Scientist: The target is a YbaB/EbfC family nucleoid-associated protein from Nocardia.

Target sequence: MGDVARQQEEFERELIQVQRRIDRVVEECRTEEYRESSPDGLASVRVGGTGEVLDITLPRGFGDLNRPSWALGDDIDAAAGAIVAAVNAARSRAAEVAAQRFSEEFPVGEGFRG

Starting minibinder: QNKKEELKELEAKVPEKFGAANKRKTEKEVALIFVEFLKEVKKIDPEKFEELLELVKKRFPDFPEVFKEL

In silico complex, binder last:
């Protein structure tokens, strides 16, 4: 009975330590930002290291309501495509860096040792 | 018990905490950004808002739910 309780406490401490290591890597990633422009240069985005969109920049004059709706519609189509492309590119870079950081923290063969 | 399996499950959740590029998720998030733009247009020019709303809906046909709040 005492041996089982001690083994459970040791396991729980291991889980807490793994969770702390994960939280530390997540916080290191969260403080990072990735800036990408769409291929056509229309949109620029900033994405956090955990994938959140922080900022989107469009050309000056986007949304000028004095323009006819068909021109604004074309702007919307182009901007939407550009923003999606830029966000996906930034998220891919963030994911690659995060994967590398987790690999360094939890190397293959050293992951969860019992 | 399955202590190693529990630790492996925790490690496996690590990639889920980080957004991977996901075209559909990104499309929805961008649709929501344009919903916020449309809210501002509605305050300024309601007639233009109605015209642009239809154009934005056509651009994001997979996410009709995001336009319900307008």
């Amino acid at each position: 009975m005492g041996d089982v309780a001690r083994q459970q406490e040791e396991f729980e401490r291991e889980l807490i330590q793994v969770q702390r290591r994960i939280d530390r890597v997540v916080e290191e990633c969260r403080t990072e930002e990735y800036r990408e422009s769409s291929p056509d240069g229309l949109a620029s985005v900033r994405v956090g290291g955990t994938g959140e969109v922080l900022d989107i920049t469009l050309p000056r004059g986007f949304g000028d309501l004095n323009r006819p709706s068909w021109a604004l519609g074309d702007d919307i189509d182009a901007a939407a495509g550009a923003i999606v492309a830029a966000v996906n590119a930034a998220r891919s870079r963030a994911a690659e860096v995060a994967a590398q950081r987790f690999s360094e923290e939890f190397p293959v063969g050293e992951g969860f040792r019992g | 018990q399955n202590k190693k399996e529990e630790l492996k499950e925790l490690e496996a959740k690590v990639p889920e905490k980080f957004g991977a590029a996901n075209k559909r998720k990104t499309e929805k998030e961008v649709a929501l950004i344009f919903v916020e733009f449309l809210k501002e247009v509605k305050k300024i020019d309601p007639e233009k808002f109605e015209e642009l709303l239809e154009l934005v809906k056509k651009r994001f046909p997979d996410f009709p739910e995001v336009f319900k709040e307008l």

All structures here are modeled, so every effect on binding is predicted rather than measured.

For the first round, predict the consequence of E6K+E11D+T26A+E29D for target engagement.

Colleague: Probably much weaker engagement. T26, on binder helix 2, hydrogen bonds to the target's N88 and R91 and rests against V84 and V87, whereas alanine keeps only V87. Shortening binder E11 gives up target F112. Binder K6 still meets target F11, and D29 keeps the salt bridge to target R91. The losses at 11 and 26 are plausible causes, but neither is isolated. The start remains the running best.

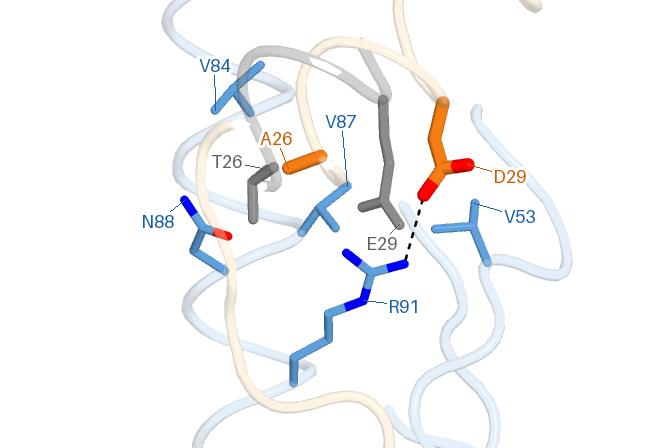
Binder mutations T26A+E29D near target V53, V84, V87, N88 and R91, with old side chains gray, new ones orange and target residues blue. Dashes in these pictures mark polar contacts in a single prediction; the text goes by what most predictions agree on, which may be fewer bonds.

Scientist: Could F18H weaken the interaction with the target?

Colleague: Yes, it likely weakens it. F18, on binder helix 1, nestles among the target's V26, C29, T50, A98 and F102, while histidine only grazes S92. Other contacts along that helix also disappear. A smaller, more polar ring seems poorly suited to this largely hydrophobic pocket.

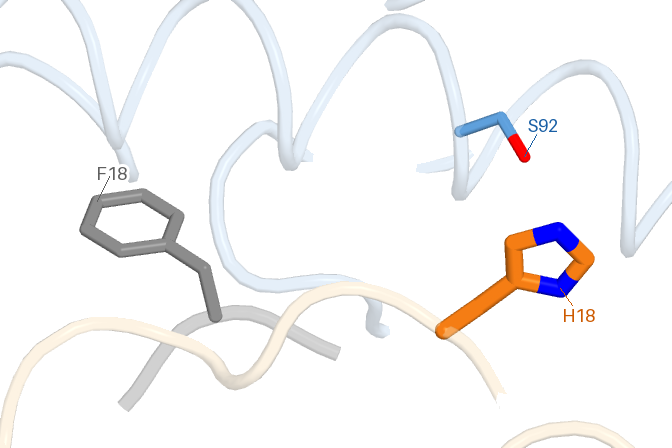
F18H beside target S92, with the old binder overlaid on the new pose.

Scientist: Would you expect E11K+F18L+E27D+F63D to help this binder engage the target?

Colleague: No, it should hinder engagement. Leucine at 18 retains the target's V26, C29 and A98 but misses T50 and F102, and binder D27 scarcely reaches target V84. Binder K11 trades target F112 for V18 and F106, while loop position 63 has no lasting contact either way. An underfilled pocket may contribute, though the four mutations cannot be separated.

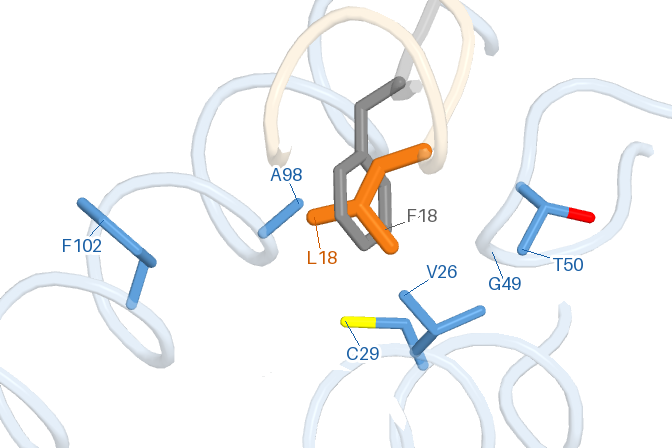
F18L among target V26, C29, T50, A98 and F102.

Scientist: What do you predict for K48Q?

Colleague: Probably weaker engagement. This lysine on binder helix 3 hydrogen bonds to the target's S69 and the backbone of R67. Glutamine still leans on target L65 but makes neither bond, which suggests that lysine's reach and charged tip suit this site.

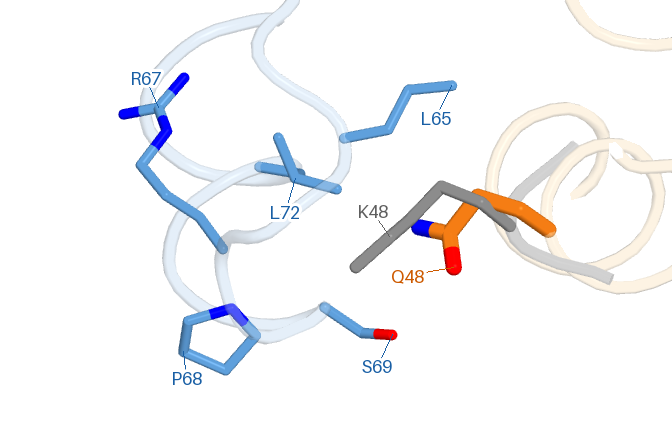
K48Q near target L65, R67, P68, S69 and L72.

Scientist: Could K28F weaken the interaction?

Colleague: Unlikely; it should strengthen it. Neither side chain at this helix 2 position holds a contact with the target, so the benefit looks indirect. The backbone of binder N22 gains a hydrogen bond to target N88, and binder K25 no longer sits near the like charge of target R91. The binder's loop may settle more favorably. K28F is carried forward in the running best.

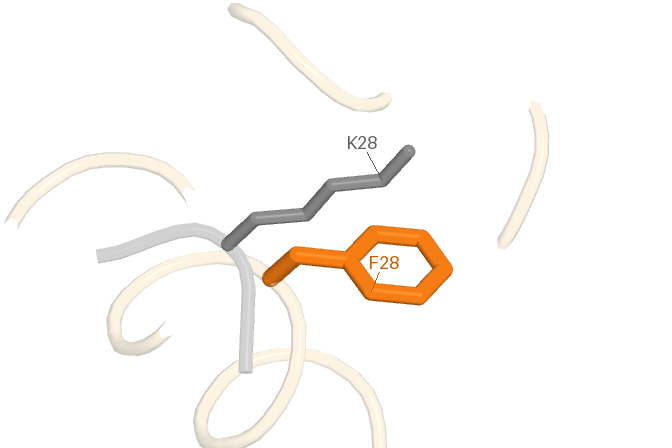
K28F, with no target residue near enough to show.

Scientist: Would you expect L10Y+N22R+F37W+F60Y to help?

Colleague: No, it should hinder engagement, despite several new contacts. Binder Y10 hydrogen bonds to target Q19, R22 bonds to the backbone of target T50 and to R91, and W37 spreads onto target F62 and I76. However, position 10 leaves target V18, Y60 only brushes target A80, and binder F18 loses target F102. The backbone bond between binder G19 and target T50 also goes. Perhaps the larger side chains disturb the existing fit.

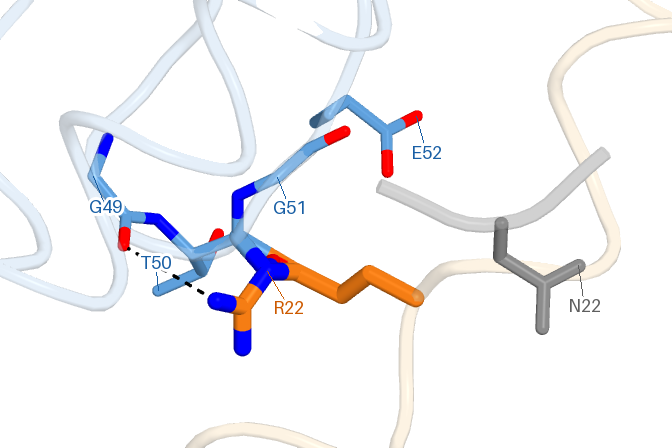
N22R beside target G49, T50, G51 and E52, with the old binder overlaid on the new pose.

Scientist: Predict the consequence of N22T+F37Y+E51L+R59E.

Colleague: Probably much weaker engagement. R59E puts a negative charge on binder helix 3 beside target D77, where repulsion is a reasonable suspect. Binder T22 also loses the bond to target N88, and L51 cannot hydrogen bond to target S69 as glutamate does. A new bond from binder Y37 to the backbone of target G63 apparently fails to compensate.

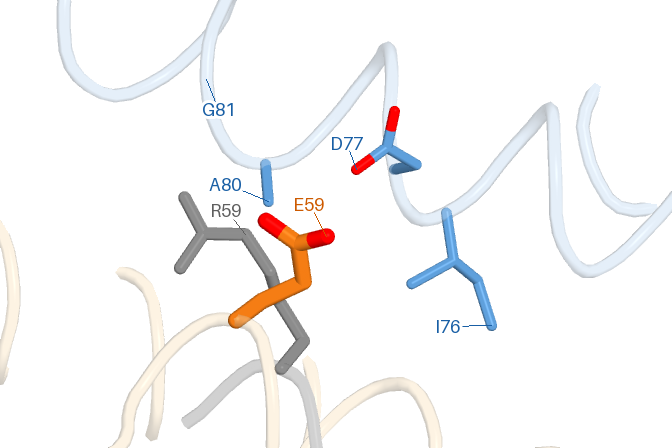
R59E near target I76, D77, A80 and G81.

Scientist: Could K13L weaken the interaction?

Colleague: Yes, it likely does. Neither residue at this helix 1 position stays in touch with the target, so direct contacts don't explain it. Farther along, binder G19 and N22 lose their backbone bonds to target T50 and N88, hinting at a shifted loop.

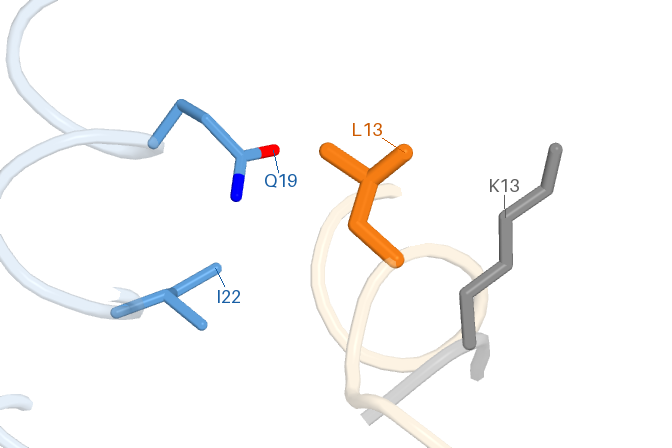
K13L with target Q19 and I22.

Scientist: Would you expect T26A alone to help the running best?

Colleague: No, it should hinder engagement. Alanine again keeps target V87 but gives up V84 and the hydrogen bonds to N88 and R91. With the neighboring binder loop as it stands, threonine's hydroxyl appears to be a useful anchor.

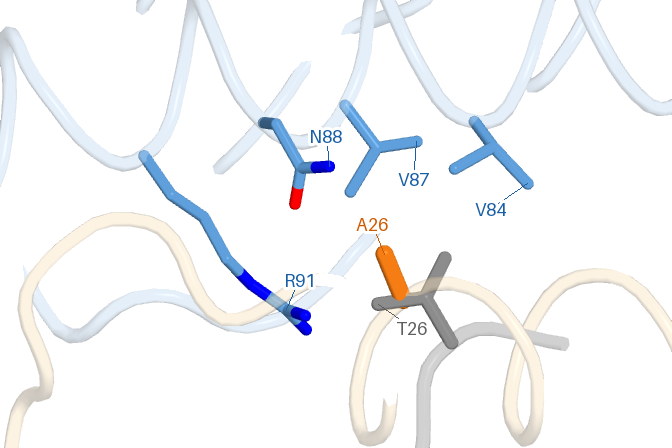
T26A near target V84, V87, N88 and R91.

Scientist: What is your prediction for E11I+N22T+V30L+F60W?

Colleague: Probably much weaker engagement. Binder I11 loses target F112, and T22 loses the bond to target N88. The bulkier L30 and W60 reach target I56 and I76 respectively, but binder positions 27 and 30 both leave target V84, and binder F34 leaves target A80. Extra bulk may unsettle the fit along this target helix.

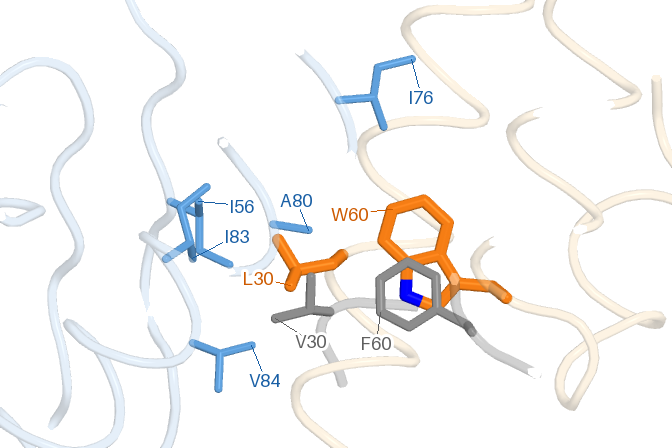
V30L+F60W against target I56, I76, A80, I83 and V84.

Scientist: Could E6K+V14I+N22A+T26A weaken the interaction?

Colleague: Unlikely; it should strengthen it. Binder K6 keeps target F11 while losing L15, and I14 keeps target I22 and F102. Binder A22 now lies against target T50 and G51, its backbone bonding to R91 instead of N88. Binder K17 gains a salt bridge to target D23 and a backbone hydrogen bond to R30.

T26A still removes its hydrogen bonds, so its cost seems to be offset in this setting, perhaps by the new loop contacts. No single mutation can take the credit, and all four join K28F in the running best.

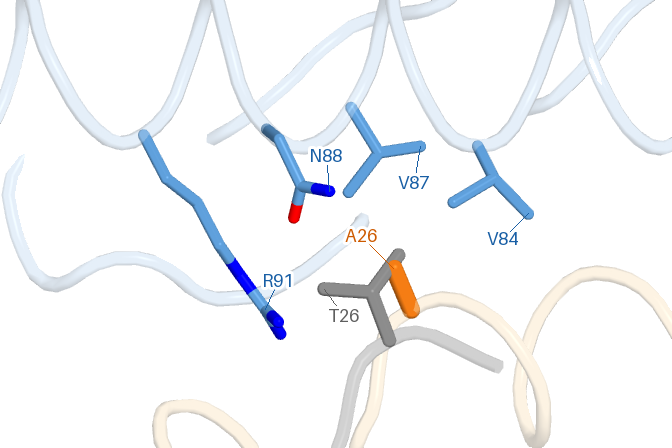
T26A in the combined variant, near target V84, V87, N88 and R91.

Scientist: Would you expect I33F to help?

Colleague: No, predicted engagement seems unaffected. Both side chains on binder helix 2 cover target I56 and L58, so the ring appears tolerated but finds no new partner. Binder A22 also loses its bond to target R91. The running best keeps isoleucine.

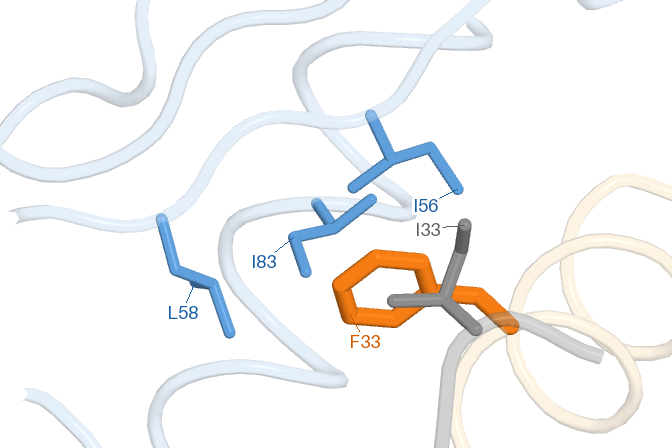
I33F near target I56, L58 and I83.

Scientist: Predict the consequence of K17Y.

Colleague: Probably much weaker engagement. Tyrosine preserves helix 1's packing against target I22 and V26 and adds a hydrogen bond to Q19, but the salt bridge to D23 and the bond to R30 vanish. Binder A22 also lets go of target T50 and R91. Lysine seems valuable because it offers both a greasy stem and a positive tip.

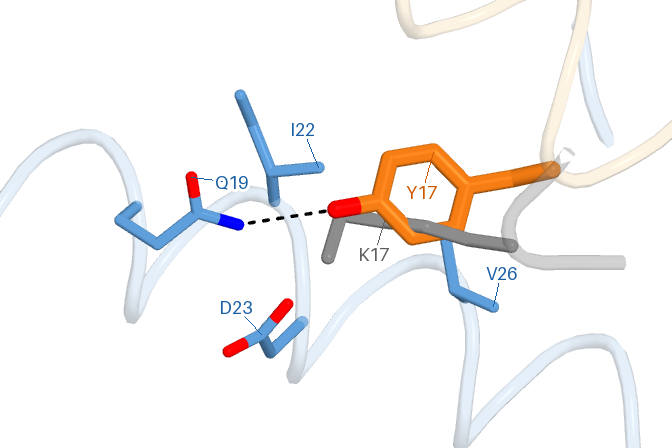
K17Y among target Q19, I22, D23 and V26.

Scientist: Could E69G weaken the interaction?

Colleague: Unlikely; it should stay similar. This position in the binder's tail has no persistent target contact with either residue, which fits a neutral result. The mutation is not kept.

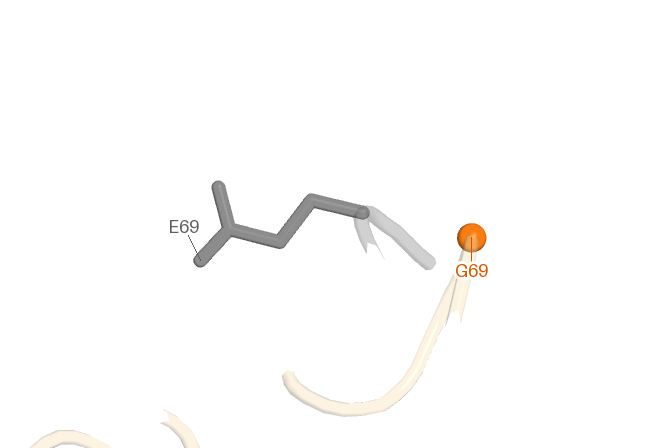
E69G, with no target residue near enough to show.

Scientist: Would you expect L10M+V30T+F34L+K48Y to help?

Colleague: No, it should hinder engagement severely. The variant has no reliable pose, so its contacts are unknown. In the running best, L10 meets target V18, V30 and F34 cover hydrophobic surface around target A80, and K48 bonds to the backbone of target R67. Altering contacts on all three binder helices may remove too much support.

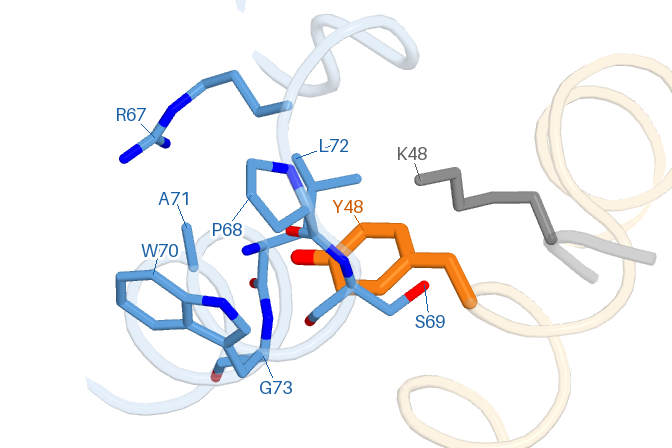
K48Y near target R67, P68, S69 and L72, with the variant overlaid on the earlier design's pose.

Scientist: What do you predict for K17V+E27M+K48R+R59K?

Colleague: Probably much weaker engagement, again with a pose too uncertain to read. Valine cannot reproduce binder K17's salt bridge to target D23. The other mutations alter binder E27 against target V84, K48 by target R67, and R59, which pairs with target D77. The last two preserve charge but change geometry, and their individual effects are unknown.

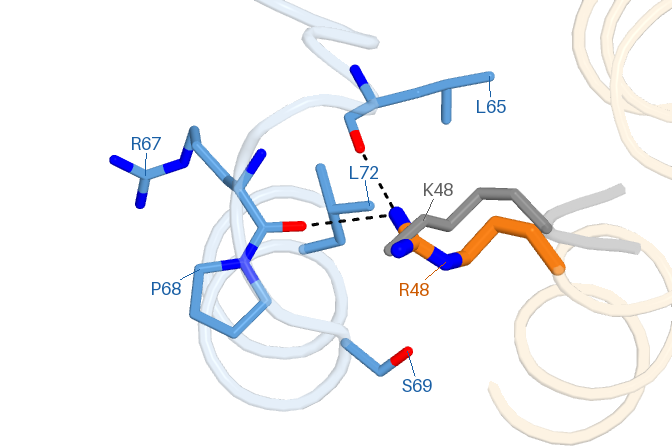
K48R near target L65, R67, P68, S69 and L72.

Scientist: Which design comes out best overall?

Colleague: The best predicted binder is the start plus E6K+V14I+N22A+T26A+K28F: QNKKEKLKELEAKIPEKFGAAAKRKAEFEVALIFVEFLKEVKKIDPEKFEELLELVKKRFPDFPEVFKEL

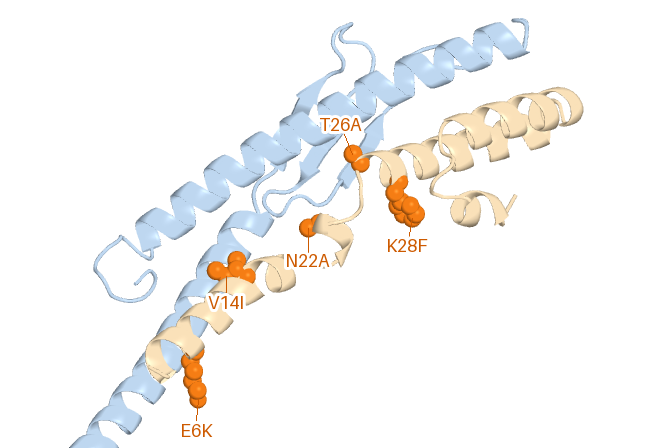
The final complex, with the target pale blue, the binder pale orange and side chains that differ from the start as orange spheres.

Scientist: What does this target want from a binder?

Colleague: The predictions favor a broad hydrophobic interface with well-placed positive charges. On binder helix 1, they prefer phenylalanine at 18, against target V26, A98 and F102, and lysine at 17, beside target D23. On helix 2, binder V30, I33 and F34 cover target I56, L58, A80 and I83, with room for a ring at 33. On helix 3, they favor lysine at 48 by the backbone of target R67, and probably arginine at 59 opposite target D77, though 59 never changes alone.

Around the binder's first loop, context matters. Phenylalanine at 28 is favored without a steady contact of its own, while alanine at 26 comes out ahead only alongside K6, I14 and A22. The predictions argue against histidine at 18, removing the charge at 17 or 48, and assuming that a noncontacting position such as 13 is free to change. Less certainly, they discourage an acid facing target D77 and extra bulk around target A80.